A tryptophan on a helix stood out in this site on the phosphotyrosine protein phosphatase I domain-containing protein from Acidipropionibacterium, amid a mix of charged and nonpolar side chains. The binder was a 72-residue miniprotein. All structures and outcomes here were predicted by computation, and none was measured.

Target: MTFTIHFVCTANICRSAYAGLRAPTVLGRGFDCSSSGIQARPGLPMDPQMAAQLRTRGIRAGGHLSRPTAAGDVREADLVLTMASWHRTLILEEWPEAVTRVFTLPQFVASARSTPLAEAGTSRGGIIGSAYRHRVPARSVGDVTDPYGRGPEAAGACALTLDKLLIELDDLLTPPRPPRRAAD

Starting binder: MITKRFDLPNGKKVIVKIEYVSPPPPAILILLRNDNGDDDNHEGFKADDILVPKKDFPKVDLLGLAEAFAAA

Backbone model:
């Protein structure tokens, strides 16, 4: 059974578009990743500077088209990860029943890390439920900054931030495995 | 969803939104956020959420929650 993750930002041309295409290369098989934007126009390609960041990682962005967040995206995903706190709040105002599985990406990482690791399970549903019960306020960990229109250095910084968060997400959602080398 | 707006003595404004949610057990989602009046400027955006068992919702002091939210 595939675990579904839906990434959300504003326009679905930078942050969530990058995360949706990058995440499968970090998380591997067993995950189905998608993205949308809470204020997206449909049919726009990925921002060229963010697409360049994907290319340096061996990933093609040519198939991405922006789309607005729909009810099916929120209701059918196992986990919804937004780039900013206000994205999360707008989703919850529209689809409040999703409250226990919608987080900002930084908030989810922090919340899941603050949970006792001996909580046992390899169950991803248990990890998400525990992250909600022990959630930190999204404002305490900050948002993923919008890189749009700020040049290639901002796009690069955004891509690095997202890569770090996706690696942490993988560590939190993947069954126990041998320790990696110590972080540099 | 029920929306209440609180204009607090310090000039801060808090929007409180309330919705019944399923699945079991029955619960009430209480969303709190500041009202900065600018949809295109999310600088200073602040929000919180509380999930309360339905049976406990009559005990909830919404003004008190709004005041605590604004003070934090």
């Amino acid at each position: 059974m595939t675990f579904t993750i839906h990434f959300v930002c504003t326009a679905n041309i930078c942050r969530s578009a990058y995360a949706g295409l990058r995440a499968p290369t970090v998380l591997g098989r067993g995950f189905d990743c998608s993205s949308s934007g809470i204020q997206a126009r449909p049919g726009l390609p990925m921002d060229p500077q963010m697409a360049a960041q994907l290319r340096t990682r061996g990933i093609r962005a040519g198939g991405h088209l922006s789309r607005p967040t729909a009810a099916g995206d929120v209701r059918e995903a196992d986990l919804v990860l937004t780039m900013a706190s206000w994205h999360r709040t707008l989703i919850l105002e529209e689809w409040p029943e999703a409250v226990t599985r919608v987080f900002t990406l930084p908030q989810f990482v922090a919340s899941a890390r603050s949970t006792p690791l001996a909580e046992a399970g390899t169950s991803r549903g248990g990890i998400i439920g525990s992250a909600y019960r022990h959630r930190v306020p999204a404002r305490s960990v900050g948002d993923v900054t919008d890189p749009y229109g700020r040049g290639p250095e901002a796009a690069g910084a955004c891509a690095l931030t997202l890569d770090k968060l996706l690696i942490e997400l993988d560590d939190l959602l993947t069954p126990p495995r041998p320790p990696r080398r110590a972080a540099d | 969803m029920i929306t209440k707006r609180f204009d607090l003595p310090n000039g801060k404004k808090v929007i409180v939104k309330i919705e019944y949610v399923s699945p079991p057990p029955p619960a009430i989602l209480i969303l709190l956020r500041n009202d900065n009046g600018d949809d295109d400027n999310h600088e200073g955006f602040k929000a919180d959420d509380i999930l309360v068992p339905k049976k406990d919702f009559p005990k909830v002091d919404l003004l008190g929650l709004a005041e605590a939210f604004a003070a934090a």

The binder's strands lay across the target's L92, E93, P96 and V99, while a loop carrying H42 and F45 met the tryptophan, W86. Each candidate was made from the template, the best design up to that point, and compared with it.

## Candidate 1

K46→E and D49→F produced much weaker predicted binding, with no reliable placement on the target. The binder's K46, in a loop, had rested against target R139. D49, on strand 4, had formed salt bridges to target R88 and R135, a hydrogen bond to Y132 and a backbone hydrogen bond to R135. Phenylalanine cannot pair with arginines as a carboxylate does, which made it the likelier culprit, though the edits were not separated.

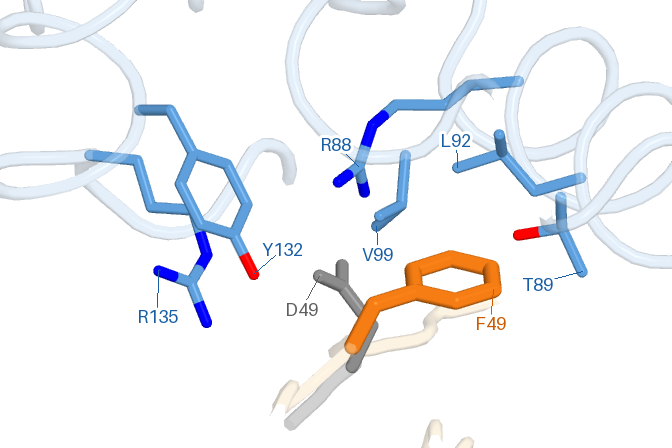
D49→F near target R88, Y132 and R135, with the old side chain gray, the new one orange and target residues blue. In every panel, a dashed line is a polar contact in that particular model; some don't hold up in repeat predictions, and the text doesn't count them.

## Candidate 2

With L31→E, the modelled complex seemed far more loosely bound, and its arrangement became uncertain. The leucine, on binder strand 3, had packed against target L92 and E93. Glutamate would have put a charge against the former and a like charge beside the latter, probably spoiling both contacts.

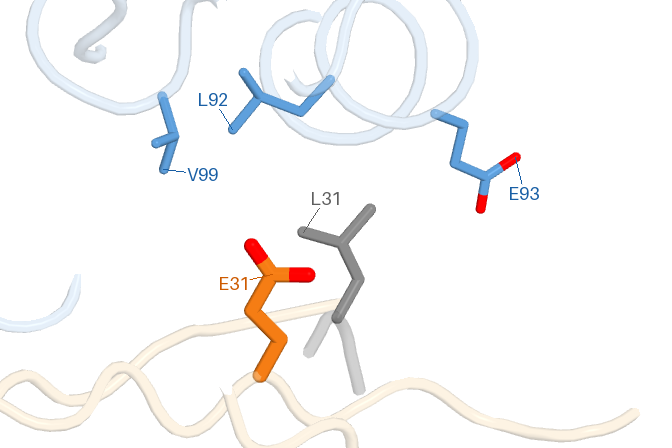
L31→E beside target L92, E93 and V99.

## Candidate 3

Making D49→E and L51→A compromised predicted binding. The longer acid kept both salt bridges but lost the hydrogen bonds to target Y132 and R135. Further along strand 4, alanine only grazed Y132, where leucine had covered both it and V99. Either loss could have mattered, and keeping the charge was not enough to offset them.

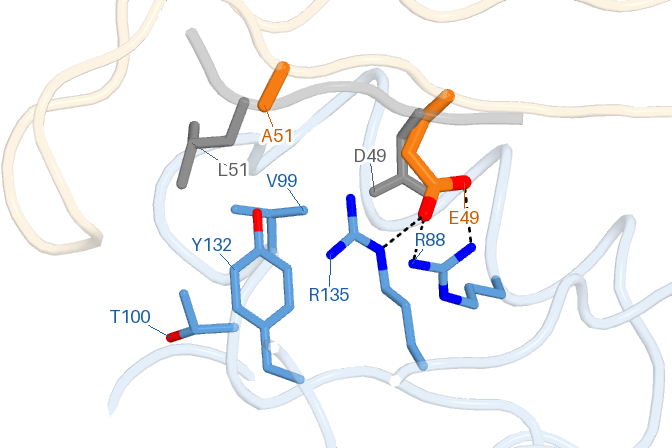
D49→E and L51→A among target R88, V99, Y132 and R135.

## Candidate 4

The E19→L variant was predicted to perform better than the template and replaced it. Both side chains packed on target P96 from binder strand 2, but leucine presumably suited the nonpolar proline ring better, and it removed an acid from the vicinity of target E93. The gain came even though the binder's M1 lost touch with E93 and P96.

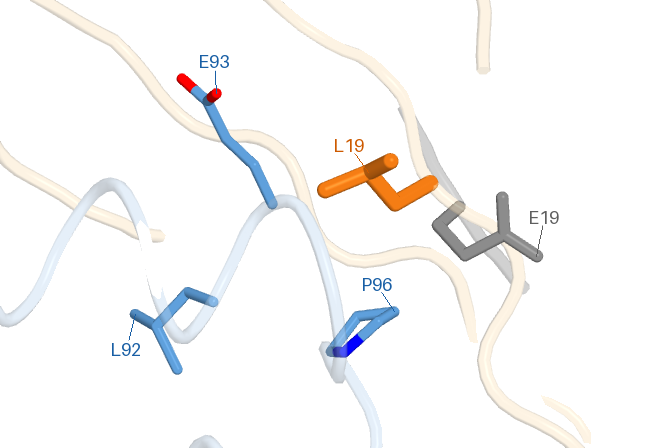
E19→L near target L92, E93 and P96.

## Candidate 5

Applied to the new template, L19→I disfavored binding in the model. Isoleucine still lay on target P96, so the contacts did not explain the drop. Branching closer to the backbone may have fitted the ring less well.

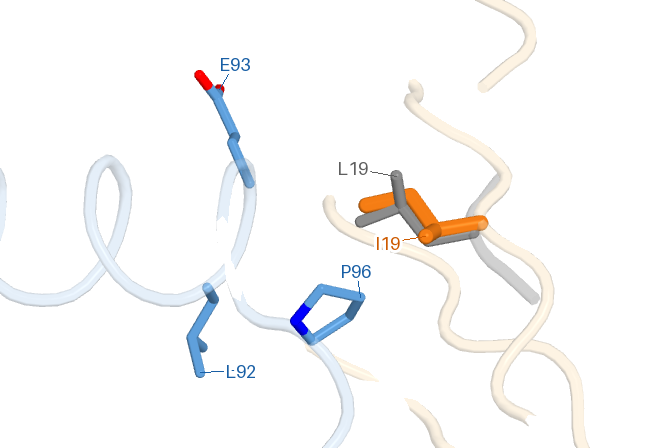
L19→I near target L92, E93 and P96.

## Candidate 6

For K17→F with F45→W, predicted binding deteriorated. On binder strand 2, phenylalanine kept the lysine's packing on target E93 but gave up its salt bridge. In the loop, tryptophan retained target W86 and T89 but no longer touched S85. Each larger side chain thus lost an interaction, and either could have been responsible.

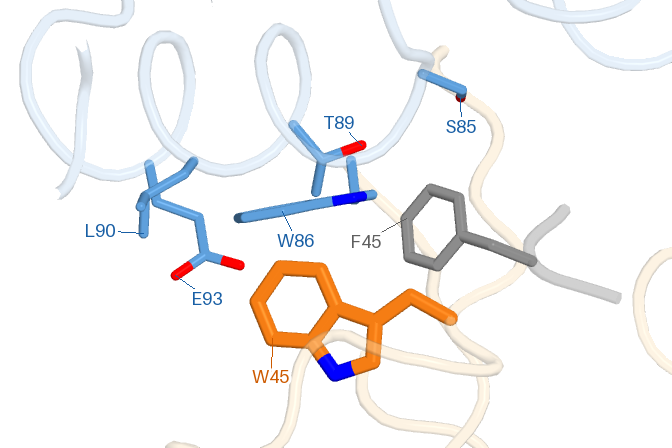
F45→W beside target S85, W86 and T89.

## Candidate 7

What F45→L produced was far weaker computed binding. The phenylalanine had spanned target S85, W86 and T89, whereas leucine reached only W86. The binder's H42 picked up target L90, but D49 lost its backbone hydrogen bond to R135. The broad ring apparently filled this patch and may also have steadied the neighboring polar contacts.

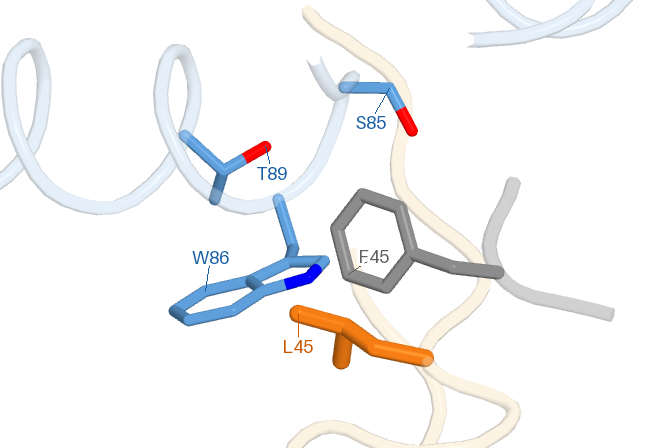
F45→L against target S85, W86 and T89.

## Candidate 8

With D49→I and A72→G, the complex seemed much more loosely bound in the model, and the binder shifted. Isoleucine settled on target T89 and L92, abandoning the aspartate's polar network, while the terminal glycine lost alanine's faint contact with target R139.

New contacts appeared, including a salt bridge from binder D48 to R139, but binder V21, L29 and L31 slipped off target E97, P96 and L92, respectively. This suggested that D49 had helped hold the sheet in position, although the second edit prevented a clean assignment.

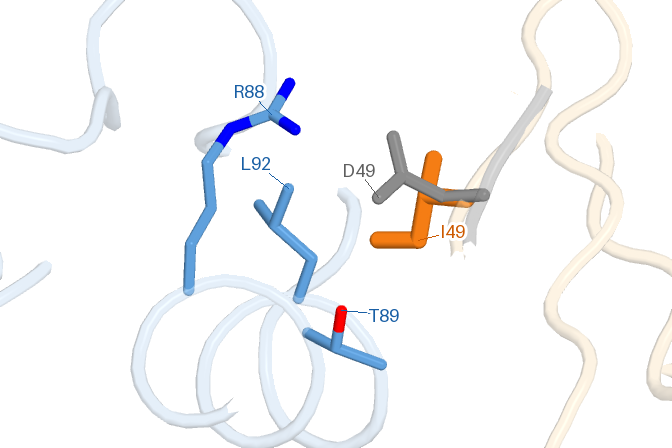
D49→I near target R88, T89 and L92, with the old binder laid onto the new pose.

## Candidate 9

If V21→M and L51→F were made, the model indicated, binding would be severely compromised. Methionine on binder strand 2 kept target P96 but lost the valine's contact with E97. Phenylalanine at 51 packed on target V99, as leucine did in this template. So small a change in contacts hardly explained the result, though the longer side chains may have fitted poorly.

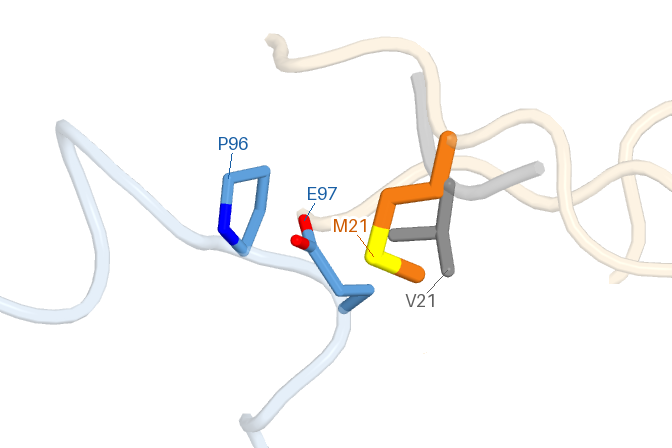
V21→M beside target P96 and E97.

## Candidate 10

The L31→Y, I50→W variant performed far worse than the template in the prediction, and it could not be placed with confidence. The binder's L31 had sat on target L92 and E93, while I50, on strand 4, had only brushed R135. A bulky ring at 31 could have crowded the target helix, but the tryptophan may have contributed too.

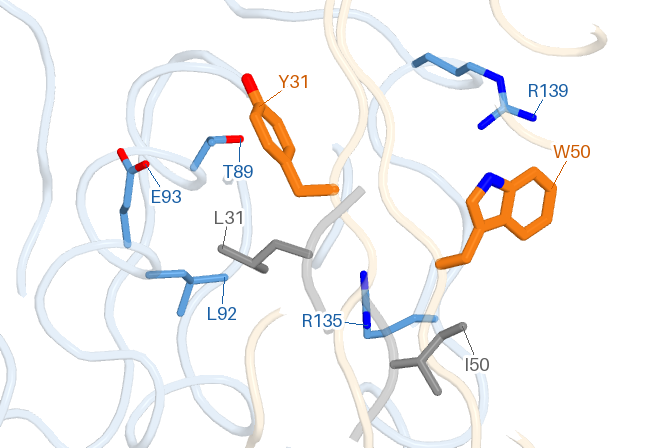
L31→Y and I50→W near target L92, E93, R135 and R139.

## Candidate 11

Together, L31→M and F45→M strongly disfavored predicted binding, again leaving no dependable complex. The binder's leucine on target L92 and its ring on W86 had both given way to flexible chains. Methionine is also nonpolar, so shape seemed to matter at one or both positions.

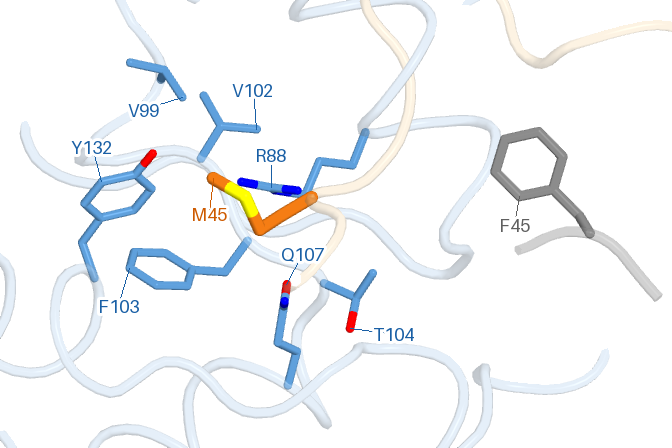
F45→M with target R88, V99, F103 and Y132, the variant laid onto the earlier design's pose.

## Candidate 12

For V21→I with K46→R, predicted binding improved, and both edits passed into the template. Isoleucine kept the valine's contacts with target P96 and E97, perhaps covering them more fully with its extra carbon. Arginine, like lysine, packed on target R139 despite their shared positive charge. With the contacts unchanged, neither edit could be singled out.

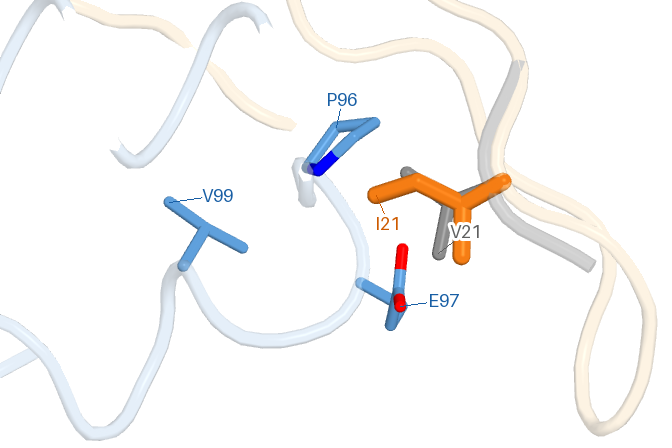
V21→I near target P96, E97 and V99.

## Candidate 13

L29→N and L31→T yielded much weaker modelled binding and no trustworthy binding position. These two leucines on binder strand 3 had covered target P96 and V99, and L92 and E93, respectively. Smaller polar residues probably stripped the sheet of the nonpolar surface that matched this patch.

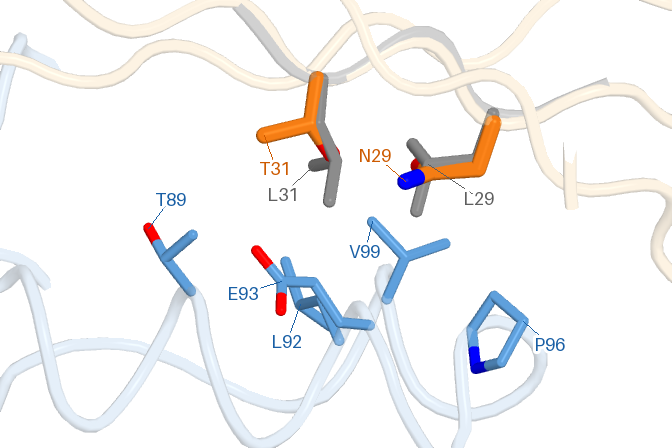
L29→N and L31→T near target L92, E93, P96 and V99, the variant laid onto the earlier design's pose.

## Candidate 14

With L29→M and F45→Y, the predicted complex seemed far more loosely bound. Methionine added target L92 to the leucine's contacts with P96 and V99, and tyrosine kept the phenylalanine's packing while hydrogen bonding to target T89. The only loss was between binder L31 and target E93. The contacts therefore offered little explanation, though burying a hydroxyl can cost more than its hydrogen bond repays.

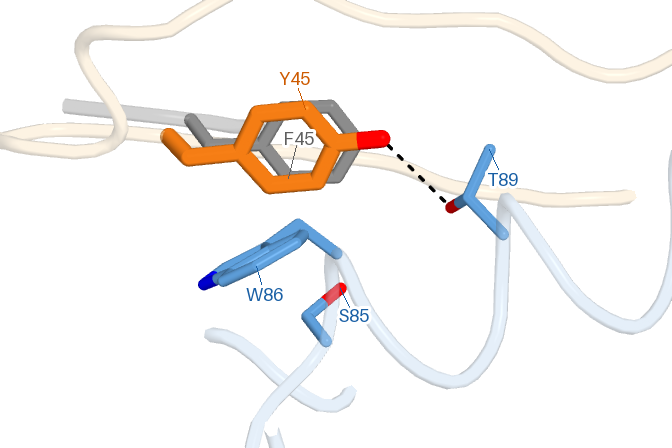
F45→Y against target S85, W86 and T89.

## Candidate 15

Making A27→R and R46→A improved predicted binding, and this design became the template. Position 27, on binder strand 3, had no lasting target contact before or after. Alanine at 46 still touched target R139 but no longer held a positive charge beside it. Meanwhile F69, on binder helix 2, gained packing and a backbone hydrogen bond with R139. Relieved repulsion and freed space were plausible reasons, though an indirect effect of R27 could not be excluded.

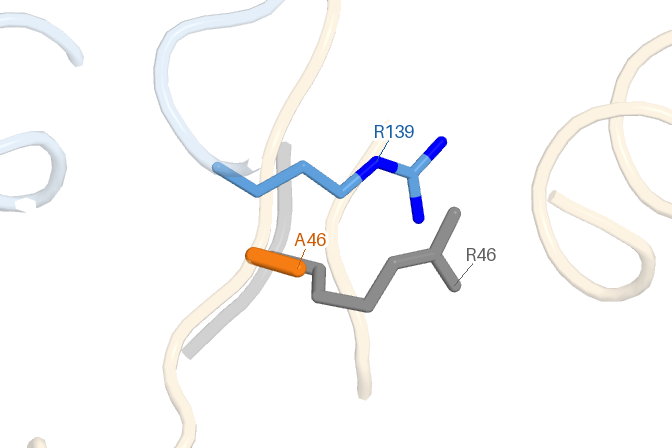
R46→A beside target R139.

## Candidate 16

The L29→M, F45→Y variant, rebuilt on this template, was predicted to perform worse than it. Methionine added nothing, since the binder's L29 already reached target L92 as well as P96 and V99. Tyrosine hydrogen bonded to target T89 but lost the packing against it. Binder L19 gained target E93, while L31 again lost it, hinting that the pair disturbed the seating of strand 3.

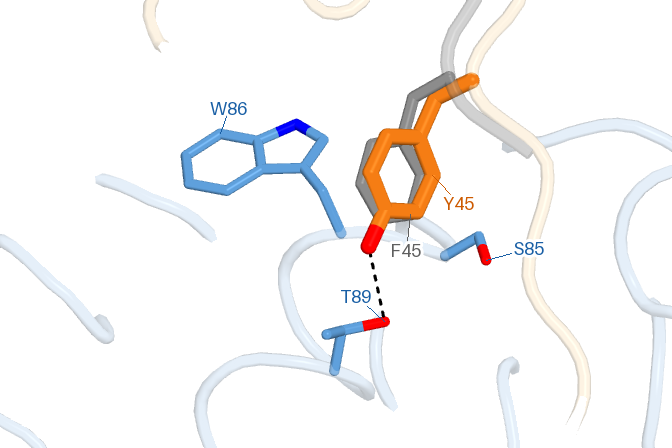
F45→Y near target S85, W86 and T89.

## What the predictions favored

The best design overall was candidate 15, carrying E19→L, V21→I, A27→R and K46→A relative to the start. Its modelled interface was confident, and its predicted binding was far better than that of the starting binder.

Final binder: MITKRFDLPNGKKVIVKILYISPPPPRILILLRNDNGDDDNHEGFAADDILVPKKDFPKVDLLGLAEAFAAA

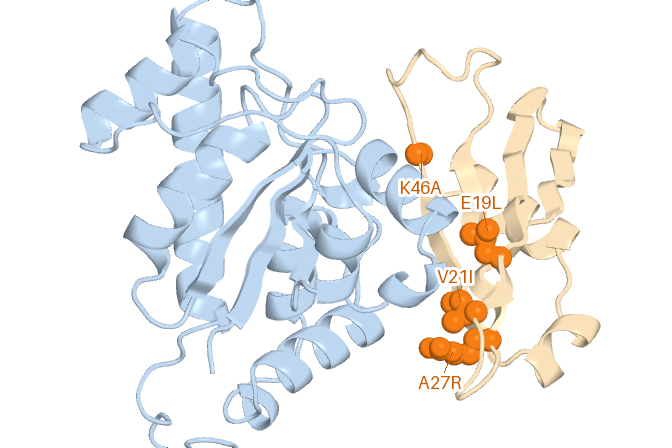
The final complex, with the target pale blue, the binder pale orange and side chains that differ from the start as orange spheres.

The predictions favored a well-fitted aliphatic face over target L92, P96 and V99, with binder leucines at 19, 29, 31 and 51 and isoleucine at 21. Phenylalanine at 45 suited the patch around target W86. The polar anchors were aspartate at 49, engaging target R88, Y132 and R135, and lysine at 17, paired with E93. Near target R139, the best design had a small neutral residue at 46, with binder F69 alongside.

Single edits argued against an acid at 19 or 31, isoleucine at 19 and leucine at 45. With less certainty, paired edits argued against replacing D49 or K17, putting polar, flexible or aromatic side chains in place of the strand leucines, or exchanging F45 for another ring. Fit appeared to count for more than added bulk or an extra hydrogen bond.